Q: The target is a DUF3224 domain-containing protein from Alteromonadales: MTATGTFEVDLSPQKDEAAPVGRMLIDKTYQGDLVGKGIGQMISKRTDNGVAVYFAIEEFEGTLQGKSGTFTLLHNGKMSAEVQSLDITILEGSASGELTGLTGAMRIIQQDGKHSYELDFEL

The starting design is a 65-residue minibinder: SLSPKQLELLAQAKKDFDEEYGRVEALAKEAAKYGGKLARRLQILNVFIEPFYKQRVYDIETAPQ

The two are predicted to dock like this:
């Protein structure tokens, strides 16, 4: 099954004097087949030669096609001149409520100032 | 308040972001007319460009003087 829609996102850098990497709070508002909030923490690094990675853990709370619950998304992003990949998966066993047992993977893109998602899932 | 050097770095970071983001968005829009994975790769690239710009701005604004 595939859920689609858009989200607004606010990325807030966090002060962390001990951290050797970038750190941001993720605050998303989902619209469409997902309706709700995503709150997460992102860590990231960019090398001097332009290679970049980010990792995040994001907690969703809301509805998926009208079913209420929560679940966790794991982000693994890699970017260089040759590679642009972003793997986002539902953490197995994280879902709650009517979403218990939810598994899946999400793709996100940005175009024309809009962030869009496609969630391939099984429930 | 920000130093003259910080203001200079912020202006350069903004210029670099606007050029990179704008170029990638224009290429993605053109590629989307034909579909396929090039358009998708370019659309993913812009997902990365924005947060790294925001991190760069924060690093400039909070750098020790």
């Amino acid at each position: 099954m595939t859920a689609t829609g858009t989200f607004e996102v606010d990325l807030s850098p966090q002060k962390d004097e001990a951290a050797p990497v970038g750190r941001m709070l993720i605050d998303k508002t989902y619209q469409g087949d997902l309706v709700g909030k995503g709150i997460g923490q992102m860590i990231s690094k960019r090398t001097d030669n332009g290679v970049a990675v980010y990792f995040a853990i994001e907690e969703f709370e809301g509805t998926l096609q009208g079913k209420s619950g929560t679940f966790t998304l794991l982000h693994n992003g890699k970017m260089s001149a040759e590679v642009q990949s972003l793997d986002i998966t539902i953490l197995e066993g994280s879902a709650s409520g009517e979403l218990t047992g939810l598994t899946g993977a999400m793709r996100i893109i940005q175009q024309d100032g809009k962030h869009s998602y496609e969630l391939d899932f099984e429930l | 308040s920000l130093s003259p050097k910080q203001l200079e770095l912020l202006a350069q970071a903004k210029k670099d972001f606007d050029e990179e983001y704008g170029r990638v968005e224009a290429l993605a829009k053109e590629a989307a007319k034909y579909g396929g994975k090039l358009a998708r790769r370019l659309q993913i690239l812009n997902v990365f460009i924005e947060p790294f710009y925001k991190q760069r701005v924060y690093d400039i604004e909070t750098a020790p003087q």

How does it sit on the target?

A: Every structure and binding effect described here is computed rather than measured. The binder's second helix lies across the target's strands, with V47, F48, P51 and F52 facing a largely nonpolar surface. From the first helix, Y21, E25 and K29 reach target Q110, Q111 and D112, where a strand runs into a loop.

Q: What do the binder swaps Q43→M and V47→I do?

A: Q43 hydrogen-bonds to target Q110 and Q111, and V47 rests against target I108, I109 and Q110. This candidate is predicted to bind about as well as the start, which remains the running best. I47 reaches target L86 while M43 loses the hydrogen bonds, so the effects may cancel.

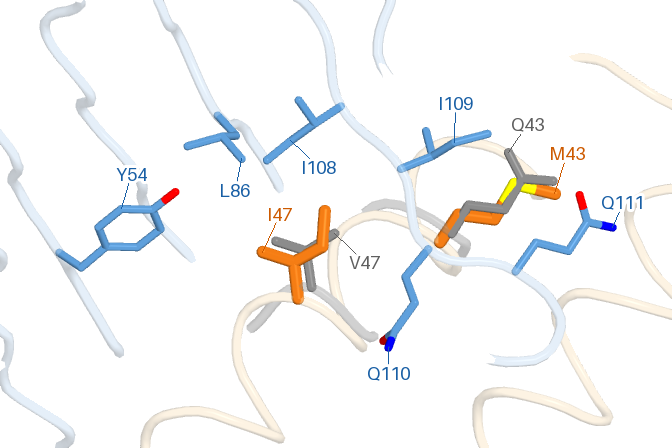
Binder swaps Q43→M and V47→I near target L86, I109 and Q110, with old side chains gray, new ones orange and target residues blue. Throughout, dashed lines are the polar contacts of just the one model drawn; the text follows the consensus of the predictions, so the two can differ.

Q: What about F48→L with F52→Y?

A: F48 covers target Y54 and G77 through M79; F52 meets target S44 through R46 and A52. Predicted binding is essentially unchanged, so neither swap is kept. L48 retains much of its patch and Y52 bonds to the target's V53 backbone, perhaps offsetting polar contacts lost elsewhere.

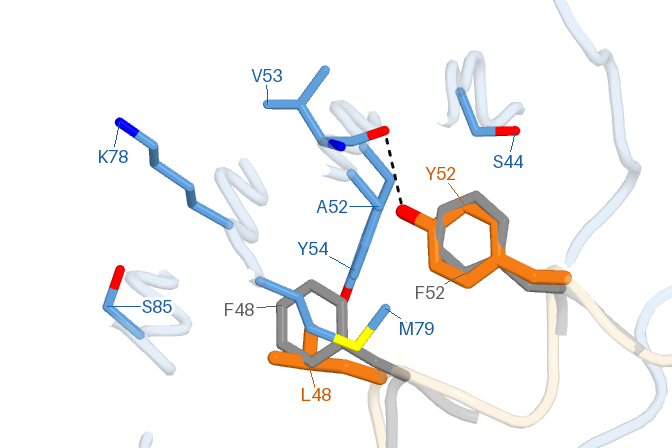
F48→L and F52→Y beside target A52, V53, Y54 and M79.

Q: And L45→Q with P51→I?

A: L45 touches target M79, and P51 touches target L11 and M24. The candidate is a far better predicted binder and becomes the running best. Q45 still meets M79, while I51 contacts target M24, M42 and Y54, and binder I44 gains target S85 and L86. Replacing a mid-helix proline plausibly steadies the helix and fills nonpolar space, though neither swap is tested alone.

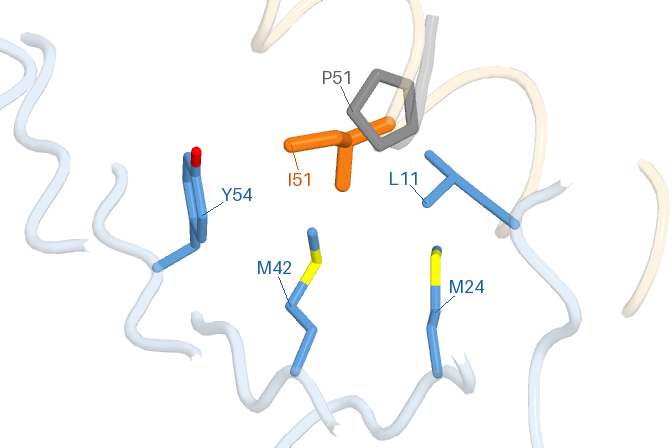
P51→I among target L11, M24, M42 and Y54.

Q: On that design, how do E25→Y and E50→V fare?

A: E25 touches target Q111 and bonds to the D112 backbone; E50 bonds to target H115. Expected binding stays level, and the running best stands. Y25 adds contact with D112, which may compensate for V50 merely grazing target Q110.

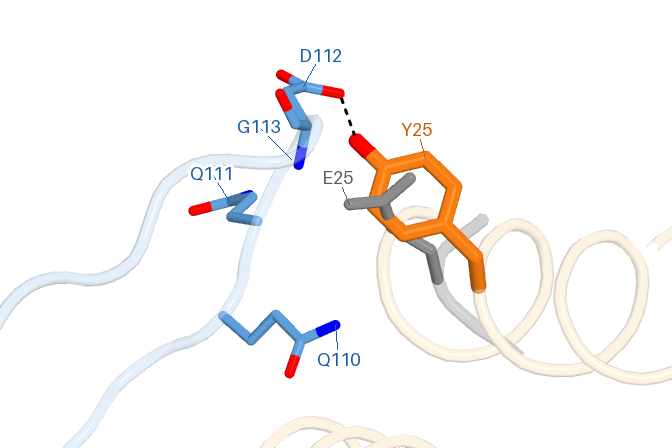
E25→Y beside target Q111 and D112.

Q: What happens with R40→Q and V47→Q?

A: R40 bonds to the target's I108 backbone, and V47 sits against target L86 and Q110. The pair is predicted to weaken binding and is dropped. Both glutamines only skim the surface, so the lost bond, the lost nonpolar contact or both could be responsible.

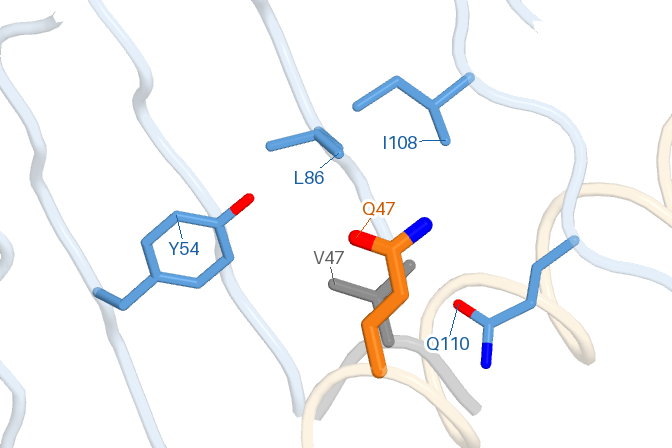
V47→Q near target Y54, L86, I108 and Q110.

Q: How about F48→V and F52→E?

A: F48 spans target A52 through Y54 and G77 through M79, while F52 meets target S44, R46 and A52. This candidate is expected to be a far weaker binder. V48 reaches only Y54 and M79. E52 forms a salt bridge with R46 and a hydrogen bond to Y54, but these apparently cannot replace the rings' broad coverage.

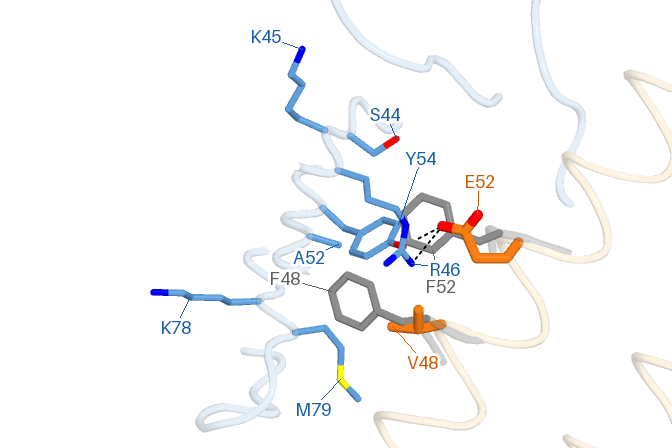
F48→V and F52→E with target R46, Y54 and M79.

Q: What do N46→L and Q55→M bring?

A: N46 only brushes target Q110, and Q55 lies loosely by target P13 and G22 through M24. The candidate is predicted to bind better, and both swaps carry forward. L46 settles against Q110, M55 against P13 and M24. Methionine's flexible, nonpolar chain likely suits that patch, although its share of the gain is unknown.

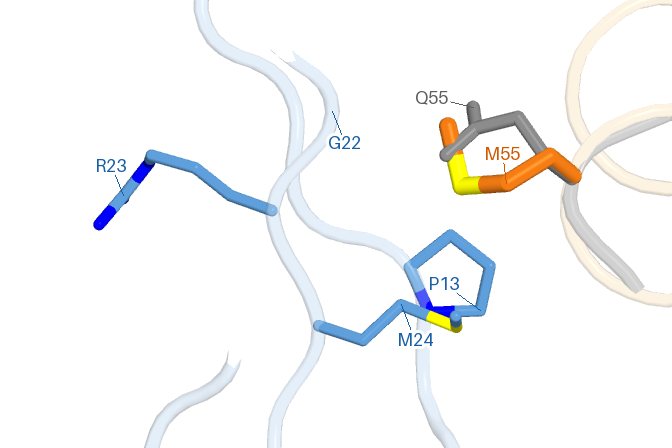
Q55→M beside target P13, G22, R23 and M24.

Q: And E25→D, R40→M and L46→Y together?

A: E25 and R40 bond to the target backbone at D112 and I108 respectively, and L46 touches target Q110. The result is a much poorer predicted binder. Y46 keeps its contact, but both backbone bonds vanish and D25 sits near the like charge of D112. Repulsion and lost bonds probably both contribute.

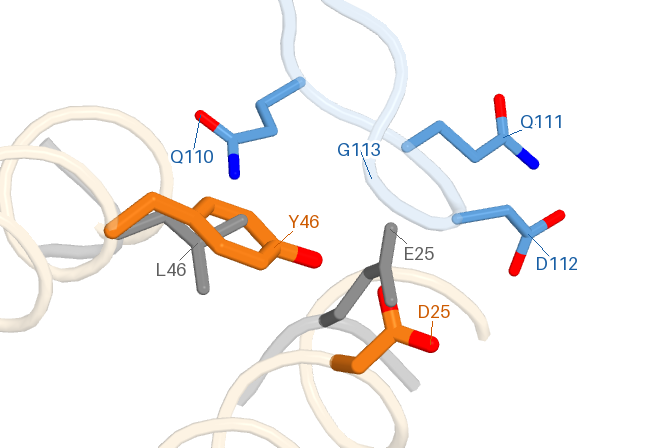
E25→D and L46→Y near target Q110 and D112.

Q: What about E50→Y with F52→Y?

A: E50 hydrogen-bonds to target Q110 and H115; F52 lies against target R46 and A52. This pair is predicted to bind worse than the running best. Y52 keeps those neighbors, but Y50 trades its bonds for contact with target L11, and binder I51, M55 and Y58 lose contacts. The extra bulk may shift the helix.

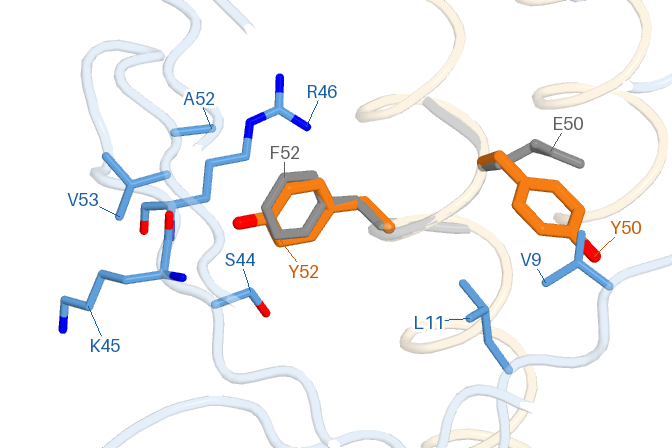
E50→Y and F52→Y with target L11, R46 and A52.

Q: How do E25→N and L46→N compare?

A: E25 meets target Q111 and the D112 backbone, and L46 leans on target Q110. Predicted binding hardly moves, so the running best stays. N25 bonds to both the backbone and side chain of D112, and N46 to the Q110 backbone. Binder Q43 loses its own bond there, suggesting an exchange with little net gain.

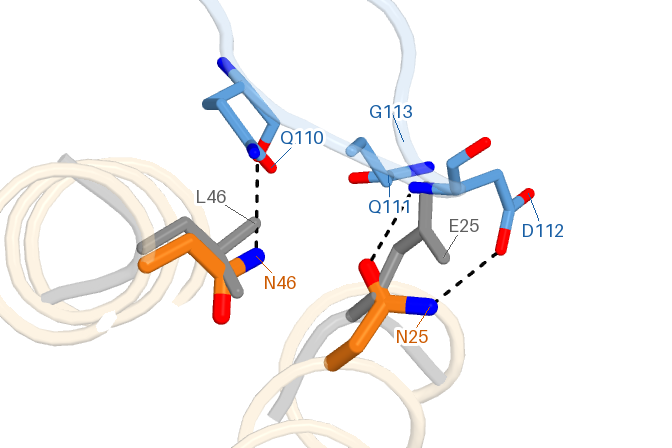
E25→N and L46→N beside target Q110 through G113.

Q: What follows from V47→T, F48→M and Y58→F?

A: V47 touches target Y54 and L86, F48 covers the patch around target Y54 and M79, and Y58 meets target P13 and K15, bonding to the latter's backbone. The candidate is a comparable predicted binder and is not kept. T47 retains L86 and bonds to target Q110, M48 covers the same patch, and F58 adds target Q14. Roughly preserved side-chain sizes may explain the tolerance, or opposing effects may cancel.

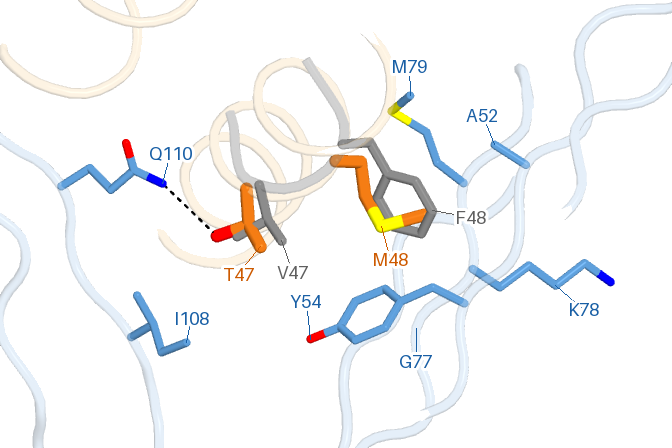
V47→T and F48→M near target Y54, M79 and Q110.

Q: And Y21→H, K29→N and V47→N?

A: Y21 bonds to target Q110, K29 forms a salt bridge with target D112, and V47 contacts target Y54 and L86. These swaps are predicted to weaken binding greatly. H21 keeps its bond, but N29 loses the bridge and N47 turns to target I108 and Q110. Losing the charge pair, the nonpolar contact or both is the likely cost.

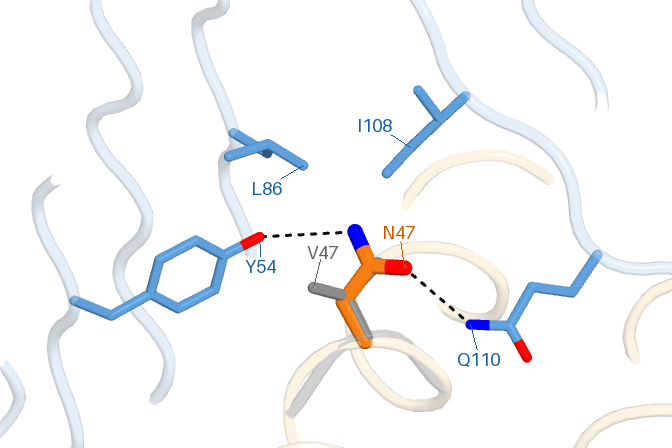
V47→N among target Y54, L86, I108 and Q110.

Q: What do Q43→S and V47→S do?

A: Q43 lies along target I109 and Q110, bonding to the latter's backbone, while V47 meets target Y54 and L86. This is expected to be a weaker binder. S43 keeps only the bond, and S47 scarcely reaches Q110. Serine is probably too small to cover these surfaces.

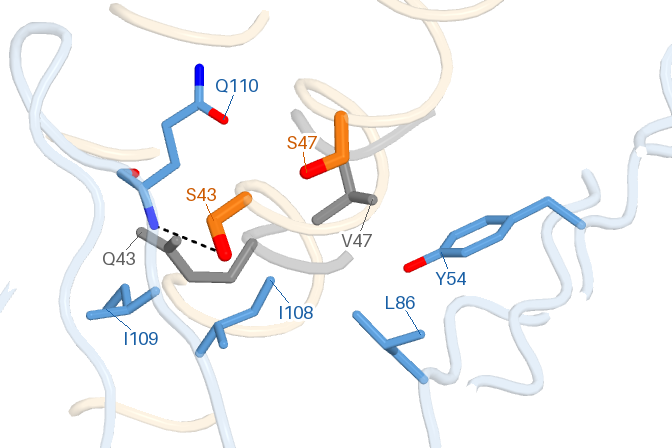
Q43→S and V47→S with target Y54, L86, I109 and Q110.

Q: How about E25→L, Q43→N and F48→Q?

A: E25 and Q43 bond to the target backbone at D112 and Q110, and F48 fills the area around target Y54 and M79. The candidate is predicted to bind far worse. Its placement is too uncertain for contacts to explain why, though a polar side chain at binder position 48 is a plausible liability.

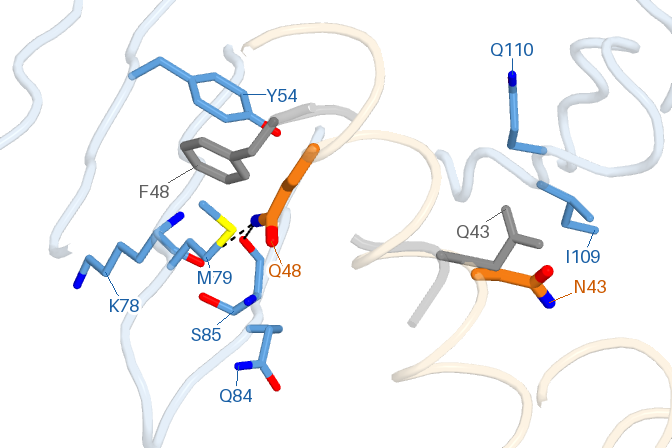
Q43→N and F48→Q with target Y54, M79, I109 and Q110.

Q: What about E25→R with R41→S?

A: E25 engages target Q111 and D112, and R41 touches target Q84. The pair makes a poorer predicted binder. S41 holds Q84 and adds a hydrogen bond, but R25 hardly meets D112 despite its opposite charge. Binder Q43, V47 and I51 also shed contacts, suggesting a looser fit.

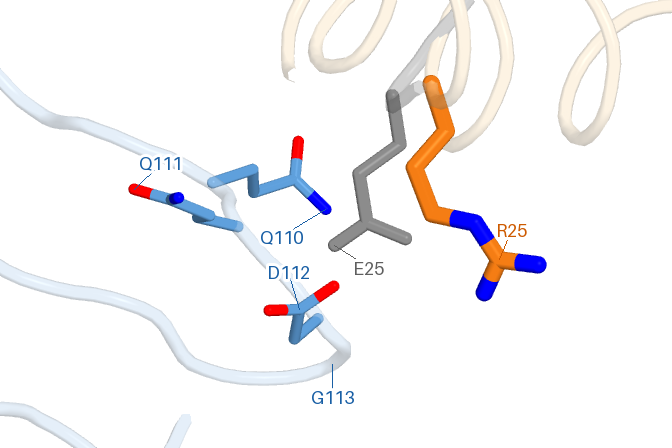
E25→R beside target Q111 and D112.

Q: And E25→N, L46→N and Y58→F?

A: E25 bonds to the target's D112 backbone, L46 touches target Q110, and Y58 meets target P13 and K15. This combination is predicted to strengthen binding and becomes the running best. The asparagines bond as before, while F58 gives up the K15 backbone bond and lies along target P13, Q14 and K15. Since the asparagines alone make no clear difference, Y58→F appears to tip the balance, perhaps through a closer fit to the loop. It brings no net gain alongside V47→T and F48→M, so context may matter.

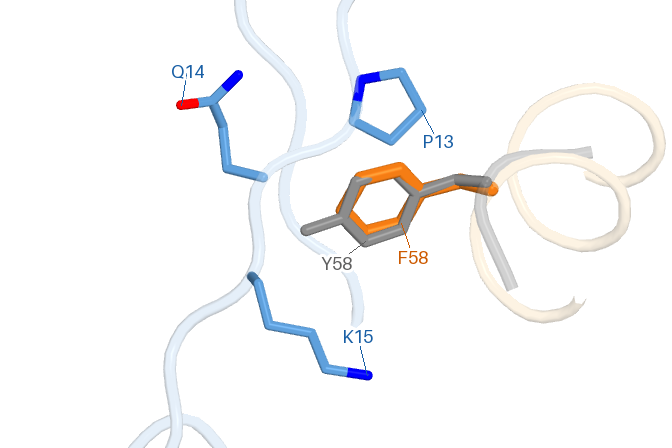
Y58→F beside target P13, Q14 and K15.

Q: From there, what do R41→L and F52→Y do?

A: R41 touches target Q84, and F52 covers target S44 through R46 and A52. The candidate is expected to be a much weaker binder. L41 still meets Q84, but Y52 retains only R46, and binder K54 loses target L11. The hydroxyl may fit poorly here, although an earlier candidate tolerates it and losing the arginine could also matter.

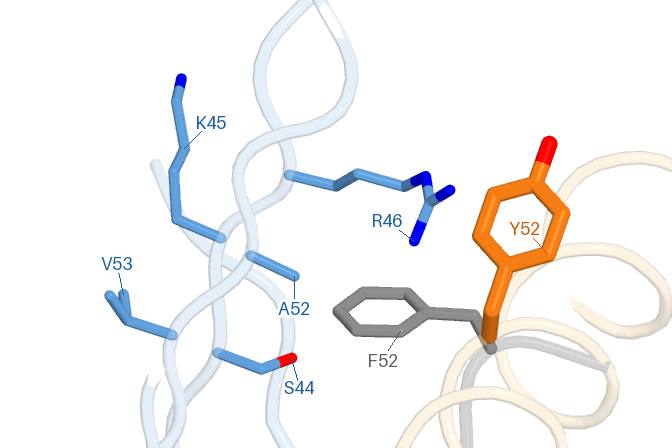
F52→Y near target S44, K45, R46 and A52.

Q: Which design comes out best overall?

A: The one carrying E25→N, L45→Q, P51→I, Q55→M and Y58→F, with position 46 back at asparagine. It is predicted to bind far better than the start, with a confidently modelled interface.

Its sequence is: SLSPKQLELLAQAKKDFDEEYGRVNALAKEAAKYGGKLARRLQIQNVFIEIFYKMRVFDIETAPQ

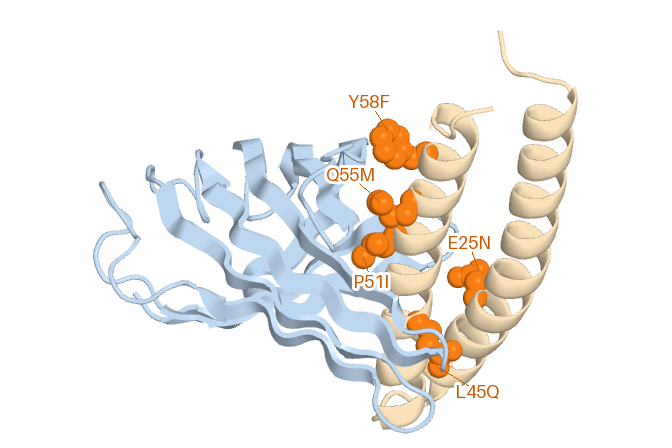
The whole final complex, with the target pale blue, the binder pale orange and side chains that differ from the start as orange spheres.

Q: So what does this target want from a binder?

A: The predictions favor a helix presenting a nonpolar face to the strands. That means a compact, branched V47 against target L86, a large hydrophobic F48 over target Y54 and M79, I51 against target M42, and F52 by target R46 and A52. Farther along, M55 meets target M24 and F58 follows target P13 through K15. Around this core they favor polar partners: binder Y21, N46 and E50 for target Q110, N25 and K29 for target D112, and R40 for the target's I108 backbone.

They disfavor candidates with proline at binder position 51, serine, asparagine or glutamine at 47, valine or glutamine at 48, glutamate at 52, or aspartate or arginine at 25. Tyrosine at 52 never accompanies a predicted gain. Because the swaps come in groups, most of these single-position preferences remain inferences.